Antibody Fv design against KhtT

The target is the K(+)/H(+) antiporter subunit KhtT from Bacillota.

Target sequence: MINGKSEAQYQTIARDIASRIINNEWVENQMISGRSLLSSEYNVSPETIRRALALLSDMKVVSIKKNVGVYILSIDNAKRYLSAFDETKNQRDMQNELKQLIEKNSIINKRMHELLSMLIKSQNTISYIKSRFPDYEVKISSDSKLIGKNIGSIRFWQNTQATIIAIKRGQSVIISPGPDAELYENDTVVFVGSSSAVEKVHLYLNG

Starting Fv, numbered sequentially along each chain: VH: EVQLQQSGPELVKPGASVKISCKASGYTFTSFSMNWVKQSHGKNLEWIGLINPREGNIRYNQKFKGKATLTVDKSSRTAYMELLSLTSEDSAVYYCARFQYFGGNKHVWGAGTTVTVSS VL: DIQMTQTTSSLSASLGDRVTISCRASQDVISELHWYQQKPDGTVNLLIFYADNLQSGVPSRFSGSGSGTDYSLTISNLEQEDIATYFCQQSYGGPITFGGGTKLEIK

Backbone model:
Amino acid sequence: MINGKSEAQYQTIARDIASRIINNEWVENQMISGRSLLSSEYNVSPETIRRALALLSDMKVVSIKKNVGVYILSIDNAKRYLSAFDETKNQRDMQNELKQLIEKNSIINKRMHELLSMLIKSQNTISYIKSRFPDYEVKISSDSKLIGKNIGSIRFWQNTQATIIAIKRGQSVIISPGPDAELYENDTVVFVGSSSAVEKVHLYLNG
Amino acid sequence: EVQLQQSGPELVKPGASVKISCKASGYTFTSFSMNWVKQSHGKNLEWIGLINPREGNIRYNQKFKGKATLTVDKSSRTAYMELLSLTSEDSAVYYCARFQYFGGNKHVWGAGTTVTVSS
Amino acid sequence: DIQMTQTTSSLSASLGDRVTISCRASQDVISELHWYQQKPDGTVNLLIFYADNLQSGVPSRFSGSGSGTDYSLTISNLEQEDIATYFCQQSYGGPITFGGGTKLEIK
Repeated sequence: MINGKSEAQYQTIARDIASRIINNEWVENQMISGRSLLSSEYNVSPETIRRALALLSDMKVVSIKKNVGVYILSIDNAKRYLSAFDETKNQRDMQNELKQLIEKNSIINKRMHELLSMLIKSQNTISYIKSRFPDYEVKISSDSKLIGKNIGSIRFWQNTQATIIAIKRGQSVIISPGPDAELYENDTVVFVGSSSAVEKVHLYLNG
Repeated sequence: EVQLQQSGPELVKPGASVKISCKASGYTFTSFSMNWVKQSHGKNLEWIGLINPREGNIRYNQKFKGKATLTVDKSSRTAYMELLSLTSEDSAVYYCARFQYFGGNKHVWGAGTTVTVSS
Repeated sequence: DIQMTQTTSSLSASLGDRVTISCRASQDVISELHWYQQKPDGTVNLLIFYADNLQSGVPSRFSGSGSGTDYSLTISNLEQEDIATYFCQQSYGGPITFGGGTKLEIK
């Protein structure tokens, strides 16, 4: 990783000099102070100032004449330099914001899964559902053809007349799984329906 | 360390002029322009202009052309602003400032000079 | 001239609050936008330069954001010492111009 302070400094100093030019601290064709004075004022090496002035010279903001000095060429080009610098910074800032938003979304998703797990472990939630809506369970055998498919794609209700209310997976329970929820080997499907649906569910999942 | 020391308060009559000073220390006086800012009613800030001490070139906010005159004395490292034909609208606090955004404690304002124009 | 507008002229907030002060330019100032704090005694300090760069020695609870014509200063975890008036200032074009200021008071 490059030392961001040193590399950023000469670019930021070039921006600062361009800003001073557009605010009329120097006028076109004026010779500006030498590298040693600018080095002292910015508290950086003369080489850092040279790199900053080179950036401005490349954009025709200044002209560097060896053994003569540095001249202001164009205030308009100083504005163009600042616009180009701003565009690059804005692109970098947008990339950083996107990265932060991705990280925040990951944290939110993790917390949502934690809360769901805690609700699944709540005996009151499961007990209330069972007391009001008798439910049935069928375990998906390891040779089921439905492993890896999601609930929506298998048309579970249409084929069984039962409604899935949870999937038990190891020590966790997925309450009210959406149509995108995938069926894994050894999942237990918890559903409600008539007693006759139990056989249909068993045959559909494992037959 | 960069410091800007401004002259003290002025009580002046309408129609008169006043000259306020700003003595700089802690930097090479000729390397940076001196800016002047007016603050009216303790809130509204207006940029008056700048003077480049090396070349003597001056930029005025058009609003203050004819009202303010900026000068420097390089030997005493002092910038001056003279306000002409004073009216009650010129009653304000006037700041000198060195505008350097990057570079730490080198963006410095003076403490301000209060000018009061009394009838 | 580029007009700088701070629509909120005064704010009242509690210690520990997060506040945001807005500044709008009449045209794109390409992040040539700076924030100042003026203490009640008149002292003016640069807080933020080039839209989002924190000045040396300024507490990290201050931050700046924005681009184009819309800029913001955010103060997180408000402290008693933050009682001040806050100004934005553009350095992009024409005469340097300032916003009208936002006075911050702590309840």

All structures and binding outcomes here are computed, and none has been tested by experiment.

Trial 1. Light-chain Y50→F changed a CDR-L2 tyrosine that lay against target R15, D16 and S19 and hydrogen-bonded to D16 and S19. The mutation was predicted to weaken binding severely and was dropped. No reliable pose emerged. Phenylalanine keeps the ring but lacks the hydroxyl, suggesting that packing alone does not satisfy this polar stretch of helix.

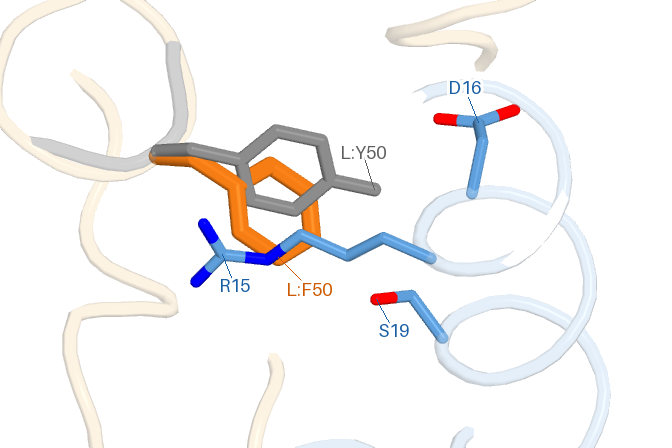
Light-chain Y50→F overlaid on the earlier pose near target R15, D16 and S19, with the old side chain gray, the new one orange and target residues blue. Here and below, any dashes link polar atoms that lie close in one sampled model; a bond that most other predictions lack is treated as absent in the text.

Trial 2. Heavy-chain L50→Y replaced a CDR-H2 leucine that only grazed target N23, N24 and E25. A large predicted destabilization of the complex followed, so leucine stayed. The variant could not be placed with confidence; the larger ring may have crowded this part of the binding site.

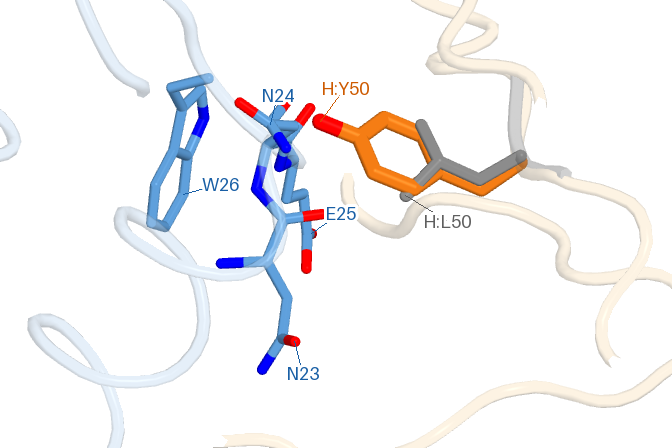
Heavy-chain L50→Y overlaid on the earlier pose near target N23, N24, E25 and W26.

Trial 3. Light-chain I30→K altered a CDR-L1 residue that packed against target L82 and D86 and made a backbone hydrogen bond to R15. Predicted binding was essentially unchanged, and the mutation was not kept. Lysine preserved the backbone bond and rested against target S83 and D86, without forming a salt bridge. Elsewhere, heavy-chain Q100 and K106 lost hydrogen bonds to the backbone of target E41 and S40, respectively, and heavy-chain F102 left target I13.

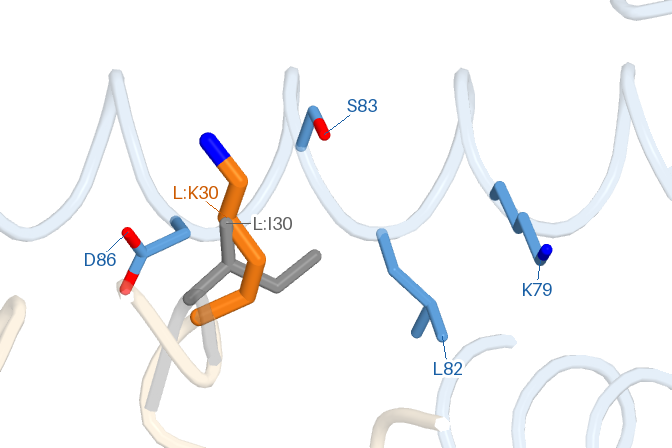
Light-chain I30→K with target K79, L82, S83 and D86.

Trial 4. Heavy-chain E55→Y was combined with light-chain S91→A and I96→L. In CDR-H2, E55 had packed against target Q30; in CDR-L3, S91 had bonded to target N23 through its backbone, while I96 brushed the same residue. Together they were predicted to destabilize the complex greatly and were discarded. No dependable pose resulted, and the loss could not be assigned to any one mutation.

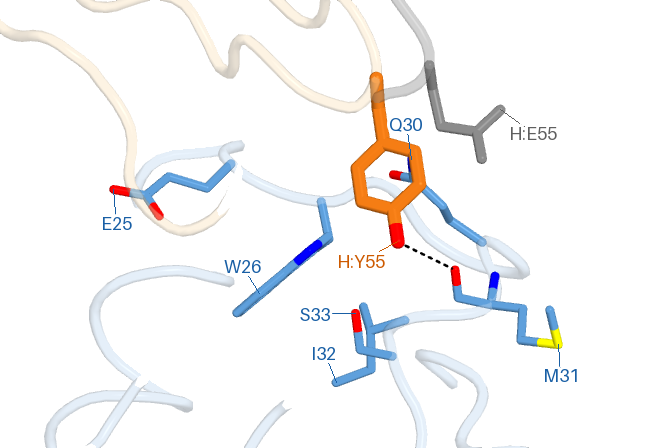
Heavy-chain E55→Y with target E25, W26, Q30, M31, I32 and S33.

Trial 5. Heavy-chain Y27→R put a positive charge at a CDR-H1 position in marginal contact with target E41. Binding was predicted to weaken sharply, and tyrosine remained. The placement of the variant was uncertain. So slight a contact does not explain the loss, though an aromatic residue here often supports the shape of the loop.

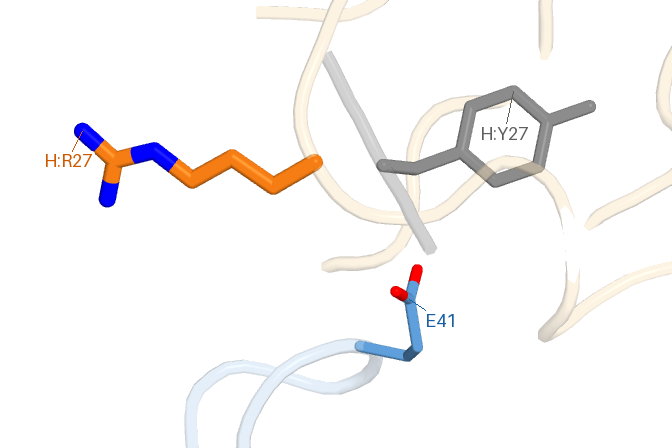
Heavy-chain Y27→R overlaid on the earlier pose near target E41.

Trial 6. Light-chain D52→Y exchanged a CDR-L2 aspartate that formed a salt bridge with target K89. This was predicted to destabilize the complex substantially and was set aside. There was no trustworthy pose, but losing the charge pair is a plausible cause, as is the added bulk.

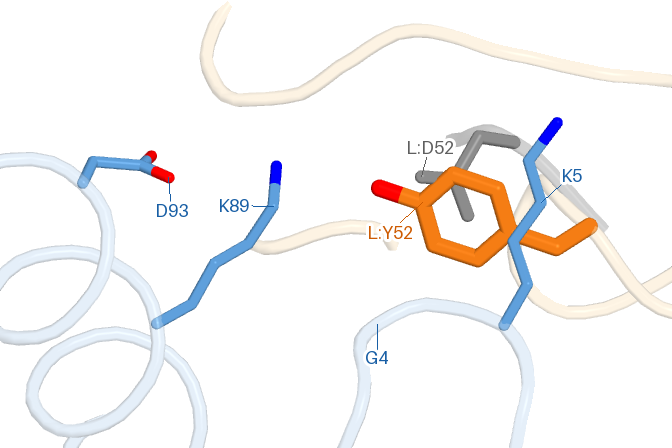
Light-chain D52→Y with target G4, K5, K89 and D93.

Trial 7. Light-chain I30→V shortened the side chain lying against target L82 and D86, at the position whose backbone bonded to R15. The mutation was predicted to strengthen binding and entered the working design. Valine kept the backbone bond and packed against target S83 and D86. Lysine had made the same contacts without benefit, so they do not explain the gain; a compact branched side chain may simply have fitted better.

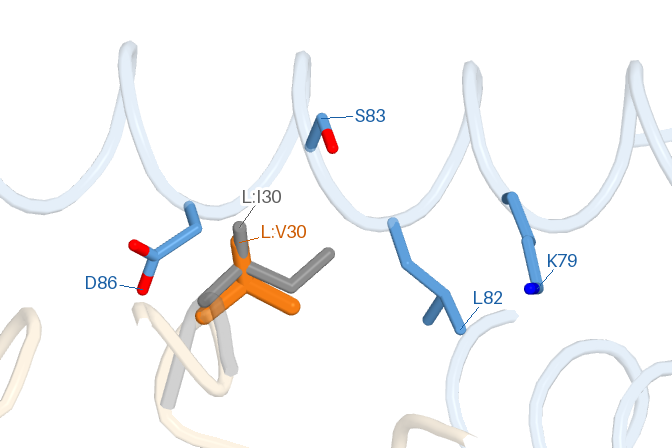
Light-chain I30→V with target K79, L82, S83 and D86.

Trial 8. Heavy-chain N57→H came with light-chain Y50→N and D52→W. In the working design, N57 of CDR-H2 skimmed target N24, E25, V27 and Q30. Y50 packed along target R15, D16 and S19 and bonded to D16, while D52 paired with target K5 and K89, close to the like-charged D93. The set was predicted to weaken binding drastically and was rejected. It gave no convincing pose. Removing the tyrosine and the aspartate echoed trials 1 and 6, although the individual effects were not separated.

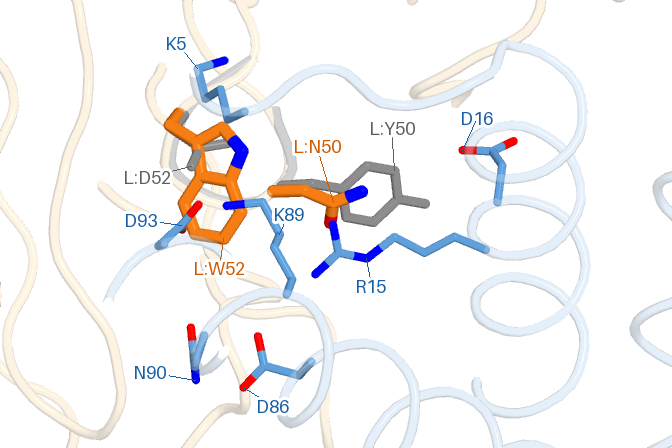
Light-chain D52→W and Y50→N overlaid on the earlier pose near target K5, R15, D16, D86, K89, N90 and D93.

Trial 9. Heavy-chain F99→R changed a CDR-H3 residue that had no consistent contact with the target. The prediction was a more stable complex, and arginine joined light-chain V30 in the working design. It formed a salt bridge with target E25, hydrogen-bonded to S19 and packed against R20. These gains probably outweighed the like charge of R20 and the losses elsewhere: heavy-chain F32 left target R20, and heavy-chain F102 lost its backbone bond to target D16.

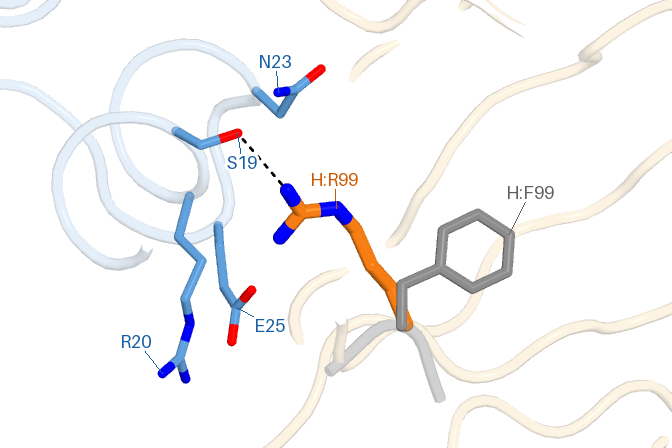
Heavy-chain F99→R with target S19, R20, N23 and E25.

Trial 10. Heavy-chain L50→S placed a small polar residue where leucine lightly touched target N23 and N24. It was predicted to weaken binding and was not adopted. Serine made no lasting contact with the target. Since tyrosine had also fared poorly, a medium-sized hydrophobic side chain may be needed here to support the neighboring loops.

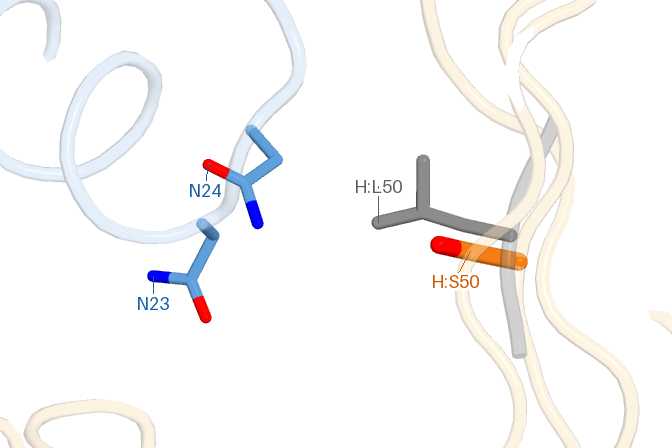
Heavy-chain L50→S with target N23 and N24.

Trial 11. Heavy-chain N52→P replaced a CDR-H2 asparagine that hydrogen-bonded to the backbone of target E25. The complex was predicted to be strongly destabilized, so the working design stood. No pose could be relied on. Proline cannot donate a hydrogen bond and restricts the backbone, either of which could account for the result.

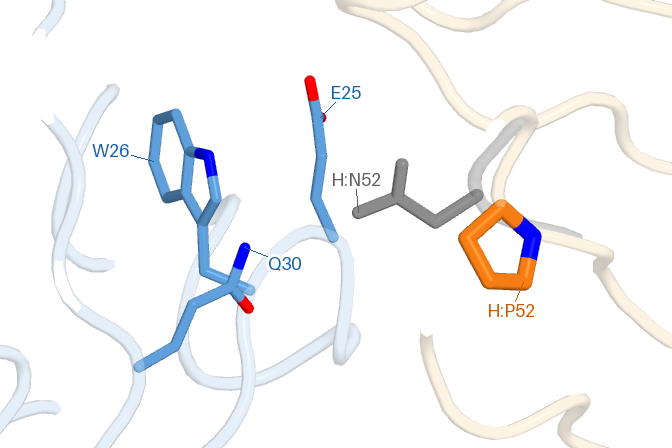
Heavy-chain N52→P overlaid on the earlier pose near target E25, W26 and Q30.

Trial 12. Light-chain S31→Y, Y50→T and I96→Q were made together. S31 of CDR-L1 had bonded to target D86 and, through its backbone, to R15. Y50 had packed against target R15 and S19 and bonded to D16 and S19, while I96 had grazed N23. The combination was predicted to weaken binding by a wide margin and was dropped. Y31 packed against target D86 and K89 and bonded to N90 and D93, and Q96 bonded to N23, but T50 only rested against R15. The new bonds apparently could not replace those lost at positions 31 and 50, though no mutation was isolated.

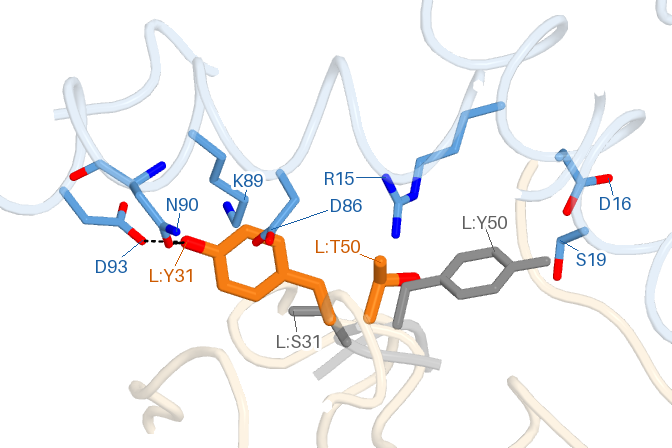
Light-chain S31→Y and Y50→T with target R15, D16, S19, D86, K89, N90 and D93.

Trial 13. Heavy-chain R99→H, Q100→Y and G104→H all fell in CDR-H3. R99 had engaged target S19, R20 and E25, Q100 had just reached E41, and G104 had no regular contact. These mutations were predicted to destabilize the complex severely and were not kept. The pose was unresolved. Histidine, shorter and mostly neutral, would probably lose the salt bridge to target E25, but the other new rings may also have distorted the loop.

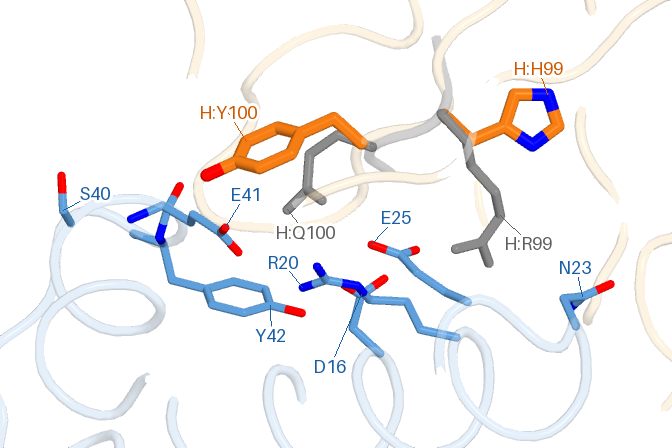
Heavy-chain R99→H and Q100→Y overlaid on the earlier pose near target D16, R20, N23, E25, S40, E41 and Y42.

Trial 14. Heavy-chain F102→V accompanied light-chain S91→A and I96→W. F102 of CDR-H3 had packed against target T12, D16 and Y42, while S91 had a backbone bond to target N23 and I96 touched it faintly. Binding was predicted to strengthen, and all three entered the working design. V102 and A91 preserved the existing contacts, W96 added a hydrogen bond to target N23, and heavy-chain R59 now packed against N23 too. Closer engagement of that asparagine may explain the gain, but no single mutation can be credited.

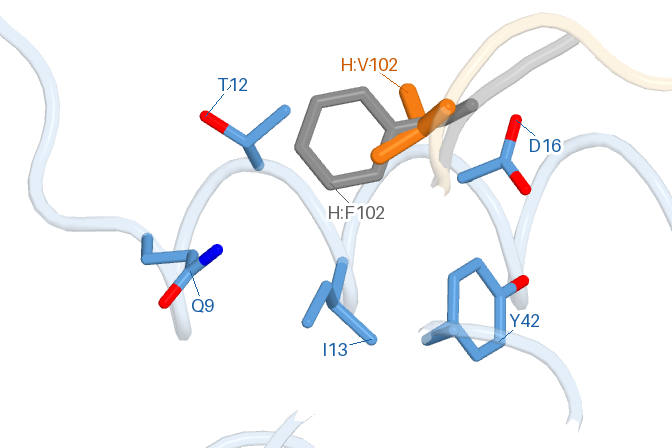
Heavy-chain F102→V with target Q9, T12, I13, D16 and Y42.

The best design overall came from trial 14 and carried heavy-chain F99→R and F102→V with light-chain I30→V, S91→A and I96→W. It was predicted to bind far more strongly than the start, with a confidently modelled interface.

Final Fv: VH: EVQLQQSGPELVKPGASVKISCKASGYTFTSFSMNWVKQSHGKNLEWIGLINPREGNIRYNQKFKGKATLTVDKSSRTAYMELLSLTSEDSAVYYCARRQYVGGNKHVWGAGTTVTVSS VL: DIQMTQTTSSLSASLGDRVTISCRASQDVVSELHWYQQKPDGTVNLLIFYADNLQSGVPSRFSGSGSGTDYSLTISNLEQEDIATYFCQQAYGGPWTFGGGTKLEIK

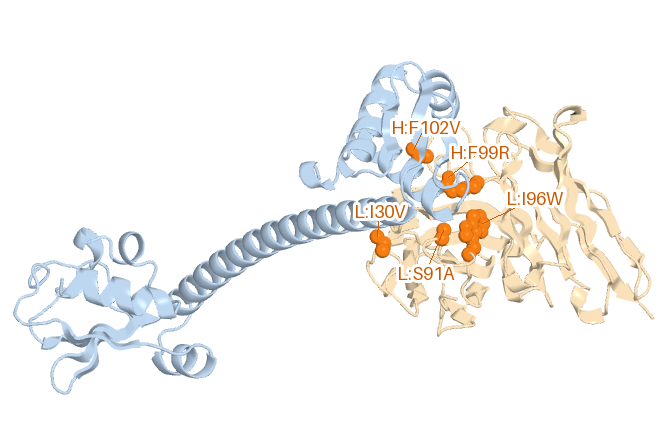
The final complex, with the target pale blue, the Fv pale orange and side chains that differ from the start as orange spheres.

The predictions favor a binder that meets the polar helix bearing target R15, D16 and S19 with tyrosine at light-chain 50 and arginine at heavy-chain 99; in the final model that arginine paired with both target D16 and E25. Light-chain S31 and E32, never changed on their own, added polar contacts to target R15, S19 and D86. Along the target's L82 to K89 helix, the predictions favor compact valine at light-chain 30 and acidic aspartate at light-chain 52. Around target N23 to E25, they favor leucine at heavy-chain 50 and hydrogen-bonding asparagine at heavy-chain 52. Light-chain W96 and A91 and heavy-chain V102 are supported only as a group.

The changes to avoid, on these predictions, are removing the light-chain Y50 hydroxyl, trading light-chain D52 for an aromatic residue, putting proline at heavy-chain 52, and replacing heavy-chain L50 with tyrosine or serine or Y27 with arginine, even though those last two positions made little contact with the target.